# Nanobody mutations at a loop-rich site on a helix-hairpin-helix domain

A surface built largely of loops, mixing histidines, leucines and both kinds of charge, asks a binder to bury nonpolar groups without stranding polar ones. Such a site is addressed here on a helix-hairpin-helix domain-containing protein from Actinomycetes, using a 120-residue nanobody. Structures and binding outcomes are all computed, and none is measured.

Target sequence: MQVRALVSHHLDRGDRFDGVKIGRPATGALIDAGYLSISDLPSDLHDLASLHGVGPAALERLADARG

Starting nanobody: DVQLVESGGGLVQAGGSLGLSCAASGTISNILRMGWYRQAPGKQREMVATSLSGGTTFYADSAKGRFTISRDNAKNTVYLQMNSLKPEDTAVYYCNYVSEDSSGYLLEYWGQGTQVTVSS

Numbering is sequential along each chain, not by an antibody scheme. Each round mutates the reference, the best binder so far, and is judged against it.

## CDR3 and its flanking loops

Round 1 changes threonine 56 to isoleucine, leucine 107 to tyrosine and glutamate 108 to asparagine. Originally these graze the target's Ser50, rest on its Ser8, and pair backbones with its Val7, respectively. Predicted binding strength seems level with the reference. Ile56 packs against Ser50 and Tyr107 stays on Ser8, perhaps offsetting the lost Val7 hydrogen bond.

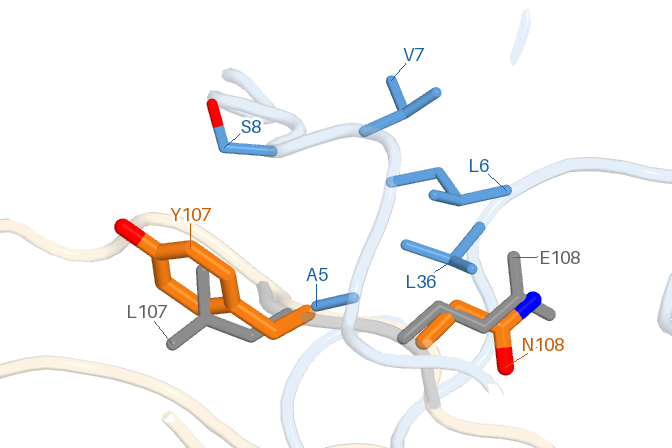
Glutamate 108 to asparagine and leucine 107 to tyrosine near target Val7, Ser8 and Leu36, with old side chains gray, new ones orange and target residues blue. Dashes in these pictures mark polar contacts in a single prediction; only those that persist from model to model count as bonds in the text.

Round 2 changes leucine 32 to tyrosine, beside target Asp32 and Gly34, and glutamate 108 to proline, at the Val7 backbone bond. The variant loses predicted affinity. No reliable pose emerges. Proline lacks an amide hydrogen and may disrupt backbone pairing, though the tyrosine could also be responsible.

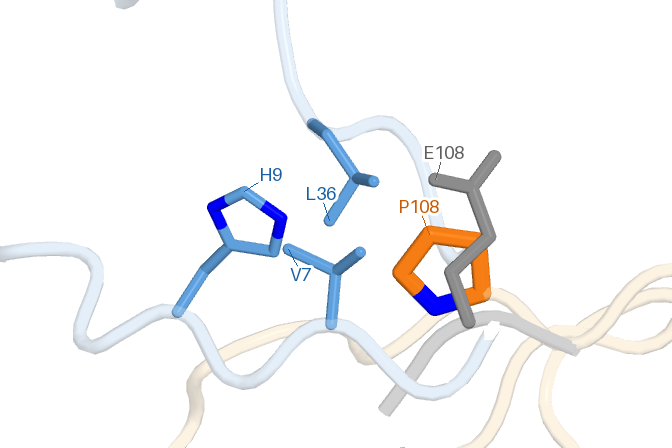
Glutamate 108 to proline, overlaid on the earlier pose, with target Val7, His9 and Leu36.

Round 3 changes valine 98 to leucine and leucine 107 to glycine, replacing contacts with target Gly34 and Ser8. The pair badly hurts modelled binding. The complex cannot be placed with confidence; leucine may crowd Gly34, or glycine may loosen CDR3.

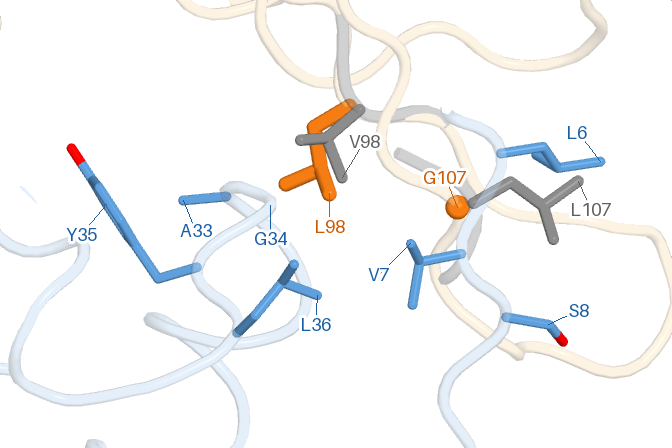
Leucine 107 to glycine and valine 98 to leucine, overlaid on the earlier pose, with target Ser8 and Gly34.

Round 4 changes threonine 56 to isoleucine, at the edge of target Ser50, and glutamate 100 to arginine. Glu100 forms a salt bridge with target Arg13 but lies near its Asp32. This binder is predicted to rank above the reference and replaces it. Ile56 only brushes Ser50 and Leu51, while Arg100 bridges to Asp32 and now faces the like charge of Arg13. Asp32 may be the more rewarding partner, but neither mutation is tested alone.

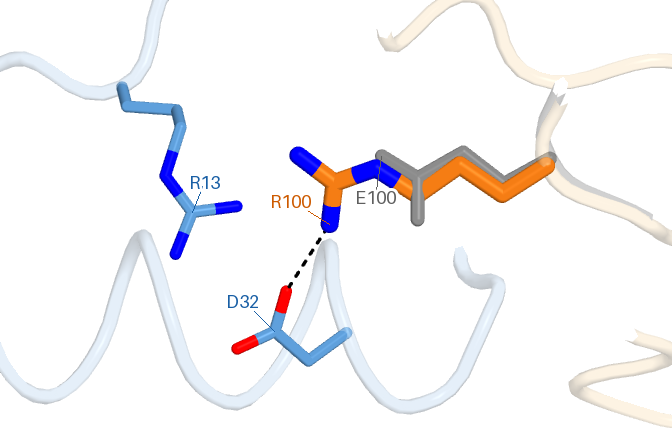
Glutamate 100 to arginine with target Arg13 and Asp32.

Round 5 changes glutamate 108 to alanine and tyrosine 109 to methionine. Glu108 touches target Val7 and Leu36 and now lies near Asp40; Tyr109 rests on target Leu6. The variant appears to match the reference in computed binding, and the reference stays. The Val7 bond and both packing contacts survive, suggesting that neither original side chain is essential.

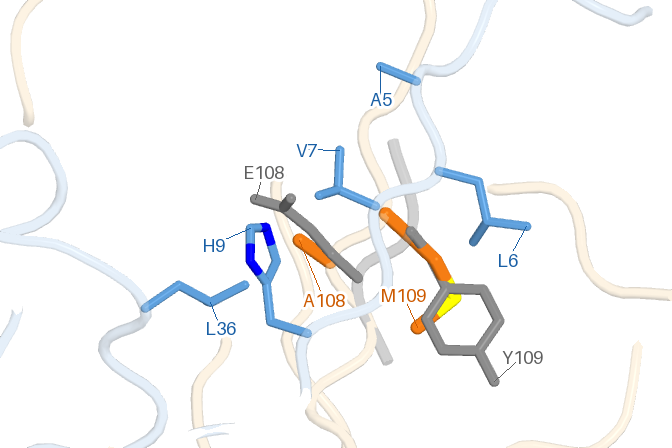
Glutamate 108 to alanine and tyrosine 109 to methionine with target Leu6, Val7 and Leu36.

Round 6 changes arginine 33 to histidine and tyrosine 105 to asparagine. Arg33 hydrogen-bonds to the target's Gly34 backbone and lies against its Tyr35; Tyr105 covers its His9 and His10. Predicted binding strength falls far below the reference. The pose is uncertain, and the shorter side chains may not reach these partners.

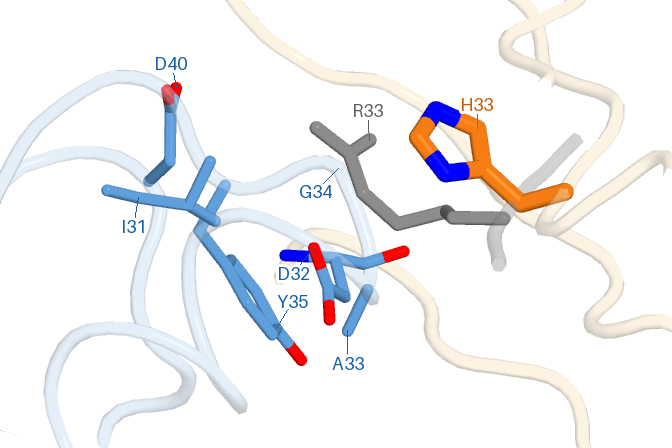
Arginine 33 to histidine with target Gly34, Tyr35 and Asp40.

Round 7 changes leucine 52 to alanine, against target Ala33, and tyrosine 59 to serine, at the fringe of target Asp47. The variant loses modelled affinity. Ala52 scarcely reaches Ala33, Ser59 makes no lasting contact, and the binder's Arg33 loses its hydrogen bond. A new salt bridge from binder Lys64 to Asp47 apparently cannot compensate.

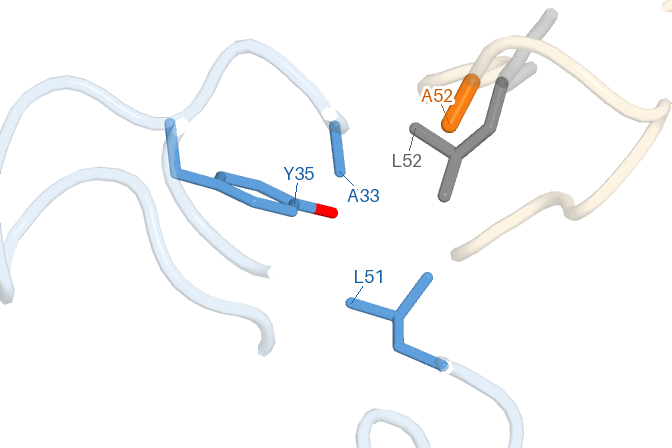
Leucine 52 to alanine with target Ala33, Tyr35 and Leu51.

## CDR3 along the target's N-terminal loop

Round 8 changes leucine 107 to methionine and tyrosine 109 to leucine, over target Ser8 and Leu6. These mutations leave predicted binding about the same and are not retained. Both new residues meet Leu6, which seems to accept varied nonpolar partners.

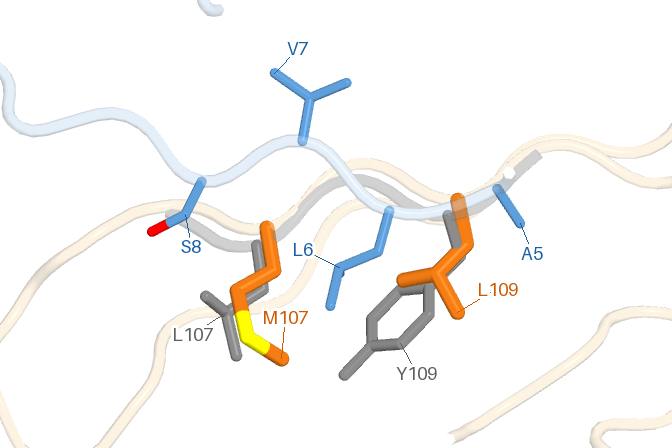
Leucine 107 to methionine and tyrosine 109 to leucine with target Leu6 and Ser8.

Round 9 changes tyrosine 105 to phenylalanine, over the target histidines, and leucine 106 to phenylalanine. Leu106 pairs backbones with target His9 and nestles among Leu11, Gly34 and Leu36. The binder is predicted to rank below the reference. Phe105 shifts to Ser8, and Phe106 reaches target Ile31 but loses the His9 bond, suggesting that its ring displaces the loop.

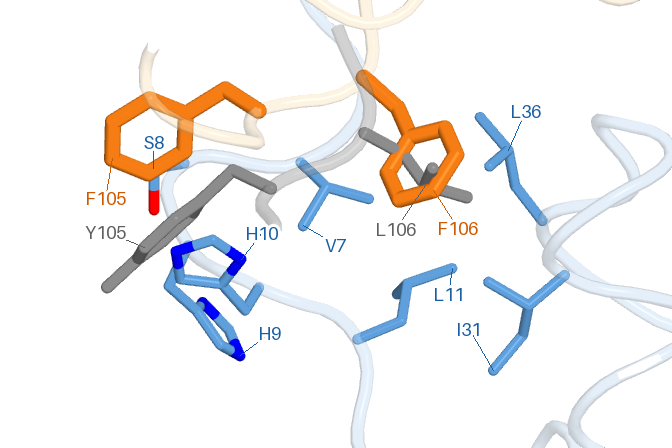
Leucine 106 and tyrosine 105 to phenylalanine with target Ser8, His9, Leu11 and Ile31.

Round 10 changes valine 98 to tyrosine and leucine 106 to histidine, both originally against target Gly34. The variant is expected to underperform the reference by a wide margin. No dependable pose results. Both enlargements of Val98 thus accompany large losses, consistent with limited room, although neither is isolated.

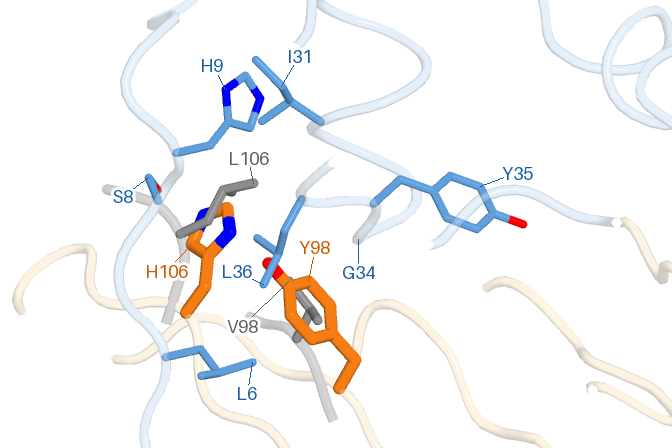
Leucine 106 to histidine and valine 98 to tyrosine, with target His9, Gly34 and Leu36.

Round 11 changes arginine 33 to asparagine, leucine 106 to histidine and tyrosine 109 to leucine. The first two originally touch target Gly34, the third target Leu6. Computed binding strength is far lower than for the reference. Asn33 bonds to the target backbone at Ala33 and Gly34, His106 bonds to it at His9 and Ile31, and Leu109 keeps Leu6. Packing against Gly34 and Tyr35 disappears, however, and added hydrogen bonds may not repay it.

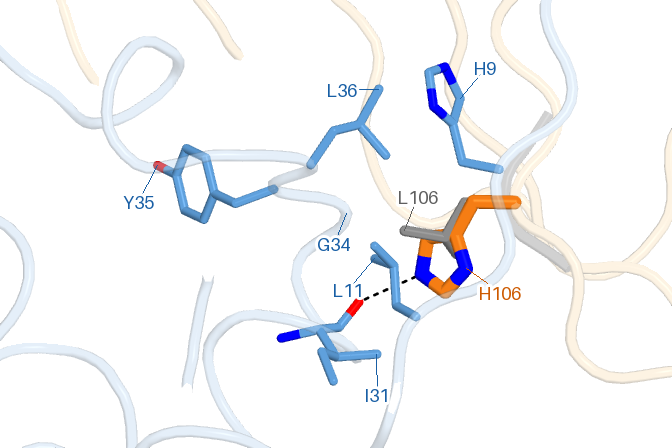
Leucine 106 to histidine with target His9, Ile31, Gly34 and Leu36.

Round 12 changes tyrosine 105 to serine, leucine 106 to asparagine and glutamate 108 to valine, along target Val7 to His10 and Leu36. The variant loses predicted affinity. Val108 pairs backbones with Leu6 and Val7, and binder Arg33 and Tyr37 engage target Asp40. Yet Ser105 only skims the histidines, and Asn106 trades its packing for a bond to target Ile31, so lost burial is a plausible cause.

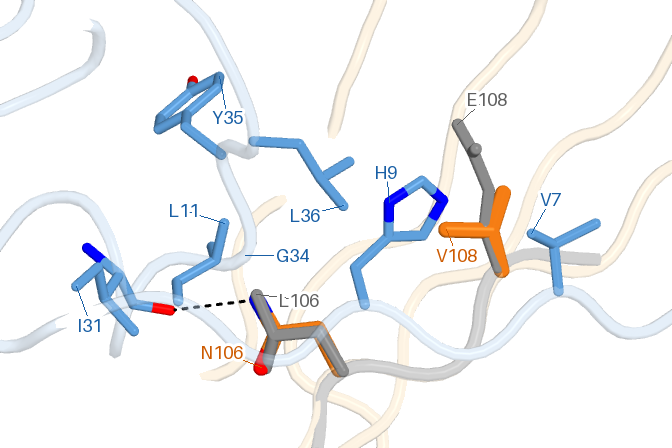
Leucine 106 to asparagine and glutamate 108 to valine with target Val7, His9, Ile31 and Leu36.

## The surface around target Ala33

Round 13 changes threonine 50 to isoleucine, lightly touching target Tyr35, and leucine 52 to isoleucine, on target Ala33. The pair severely hurts modelled binding. Ile50 packs against Tyr35 and Ile52 keeps Ala33, but binder Arg33 leaves Tyr35 for Asp40 and Leu106 leaves Gly34. The isoleucines may disturb the fit of their neighbours.

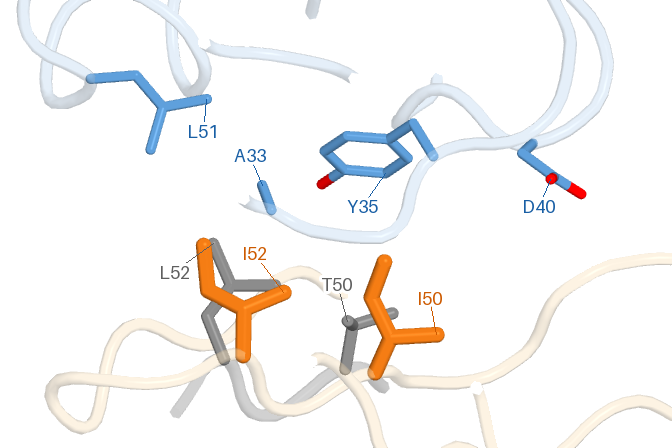
Leucine 52 and threonine 50 to isoleucine with target Ala33, Tyr35 and Asp40.

Round 14 changes leucine 32 to threonine, leucine 52 to phenylalanine and leucine 107 to threonine, at target Gly34, Ala33 and Ser8, respectively. The binder is predicted to rank far below the reference. Without a trustworthy pose, contacts offer no explanation, though every replacement of Leu52 accompanies a loss.

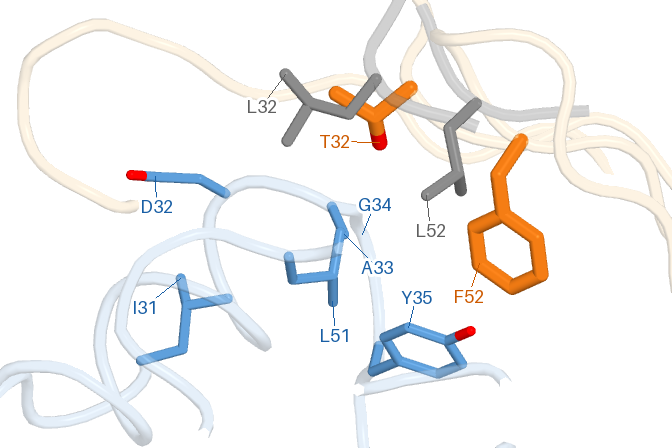
Leucine 52 to phenylalanine and leucine 32 to threonine with target Ala33 and Gly34.

## The edges of the interface

Round 15 changes leucine 107 to threonine, on target Ser8, and glutamate 108 to serine, beside target Val7, Leu36 and Asp40. The variant appears to outbind the reference in the model and is carried forward. Thr107 hydrogen-bonds to Ser8, while Ser108 keeps the Val7 bond without the repulsion from Asp40. Removing that charge brings no net gain in round 5, so the new hydroxyls may matter.

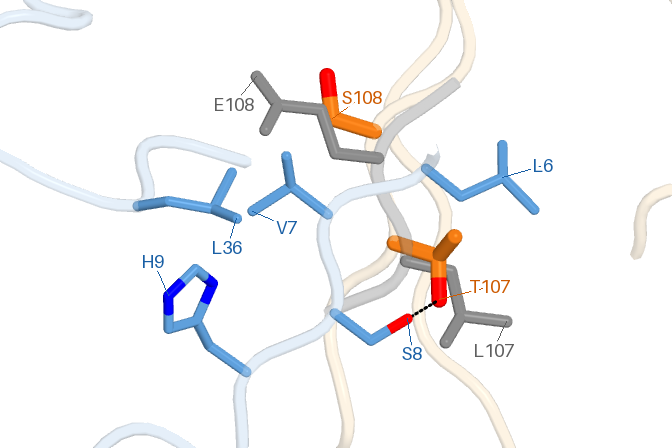
Glutamate 108 to serine and leucine 107 to threonine with target Val7, Ser8 and Leu36.

Round 16 changes methionine 34 to alanine, serine 103 to arginine and tyrosine 109 to isoleucine. Met34 has no stable target contact, Ser103 makes a backbone hydrogen bond with target His10, and Tyr109 lies on target Leu6. Predicted binding strength is higher, making this the reference. Ala34 remains out of contact, Arg103 only grazes His10, and Ile109 keeps Leu6. These contacts do not explain the gain.

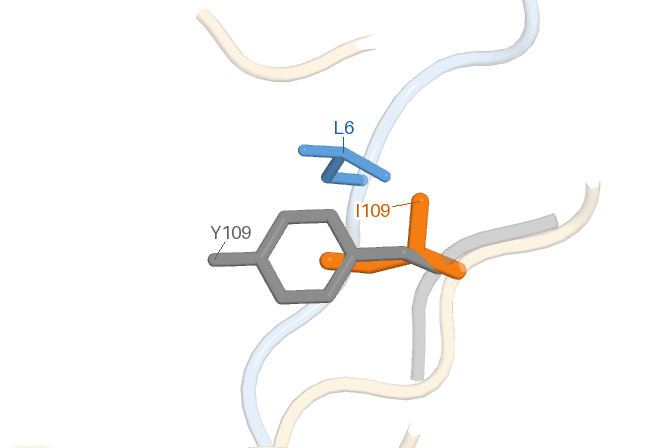
Tyrosine 109 to isoleucine with target Leu6.

Round 17 changes phenylalanine 58 to methionine, on target Asp47, and tyrosine 105 to threonine, over target Ser8, His9 and His10. The variant loses computed affinity. Met58 adds target Leu48 and binder Arg103 and Ser108 gain backbone bonds, but Thr105 gives up His10. Losing either aromatic surface could account for the decline.

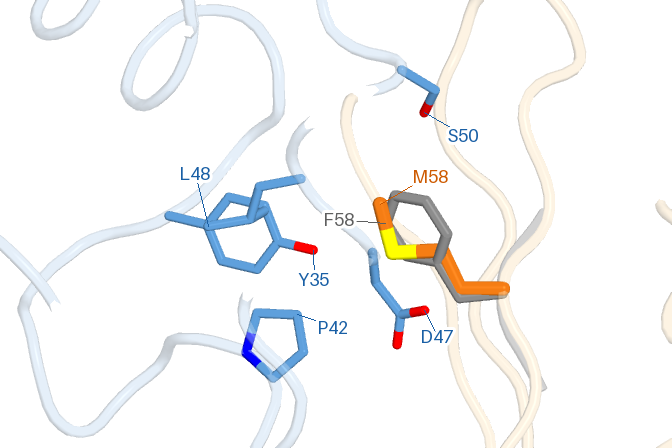
Phenylalanine 58 to methionine with target Asp47, Leu48 and Ser50.

## What the site favors

The best design combines the mutations of rounds 4, 15 and 16. It has a confidently modelled interface and is predicted to bind far better than the starting nanobody.

Final nanobody: DVQLVESGGGLVQAGGSLGLSCAASGTISNILRAGWYRQAPGKQREMVATSLSGGITFYADSAKGRFTISRDNAKNTVYLQMNSLKPEDTAVYYCNYVSRDSRGYLTSIWGQGTQVTVSS

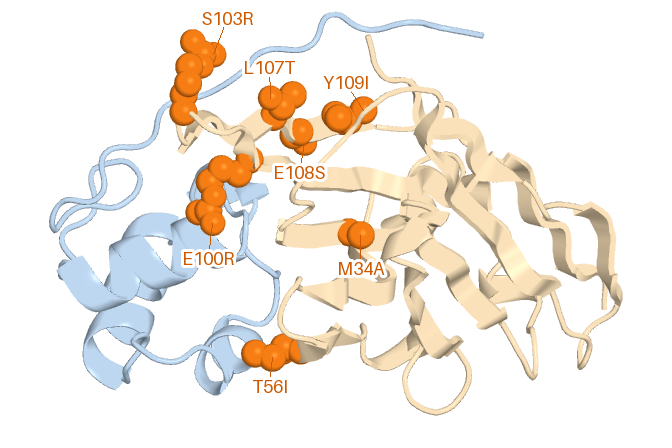
The final complex, with the target pale blue, the binder pale orange and side chains that differ from the start as orange spheres.

The predictions, all from combined mutations, favor a snug aliphatic centre. The binder's Leu32, Val98 and Leu106 surround target Gly34, its Leu52 covers target Ala33, and Leu106 also pairs backbones with target His9. Around this centre they favor keeping Arg33 against the target's Gly34 and Tyr35, Tyr105 over its histidines and Phe58 on its Asp47.

At the rim, the favored binder offers Arg100 to target Asp32, Thr107 to target Ser8, a small neutral residue at 108 and a nonpolar one at 109. The predictions disfavor enlarging Val98, replacing Leu52, putting glycine at 107 or proline at 108, and exchanging the packing of Leu106 for polar bonds.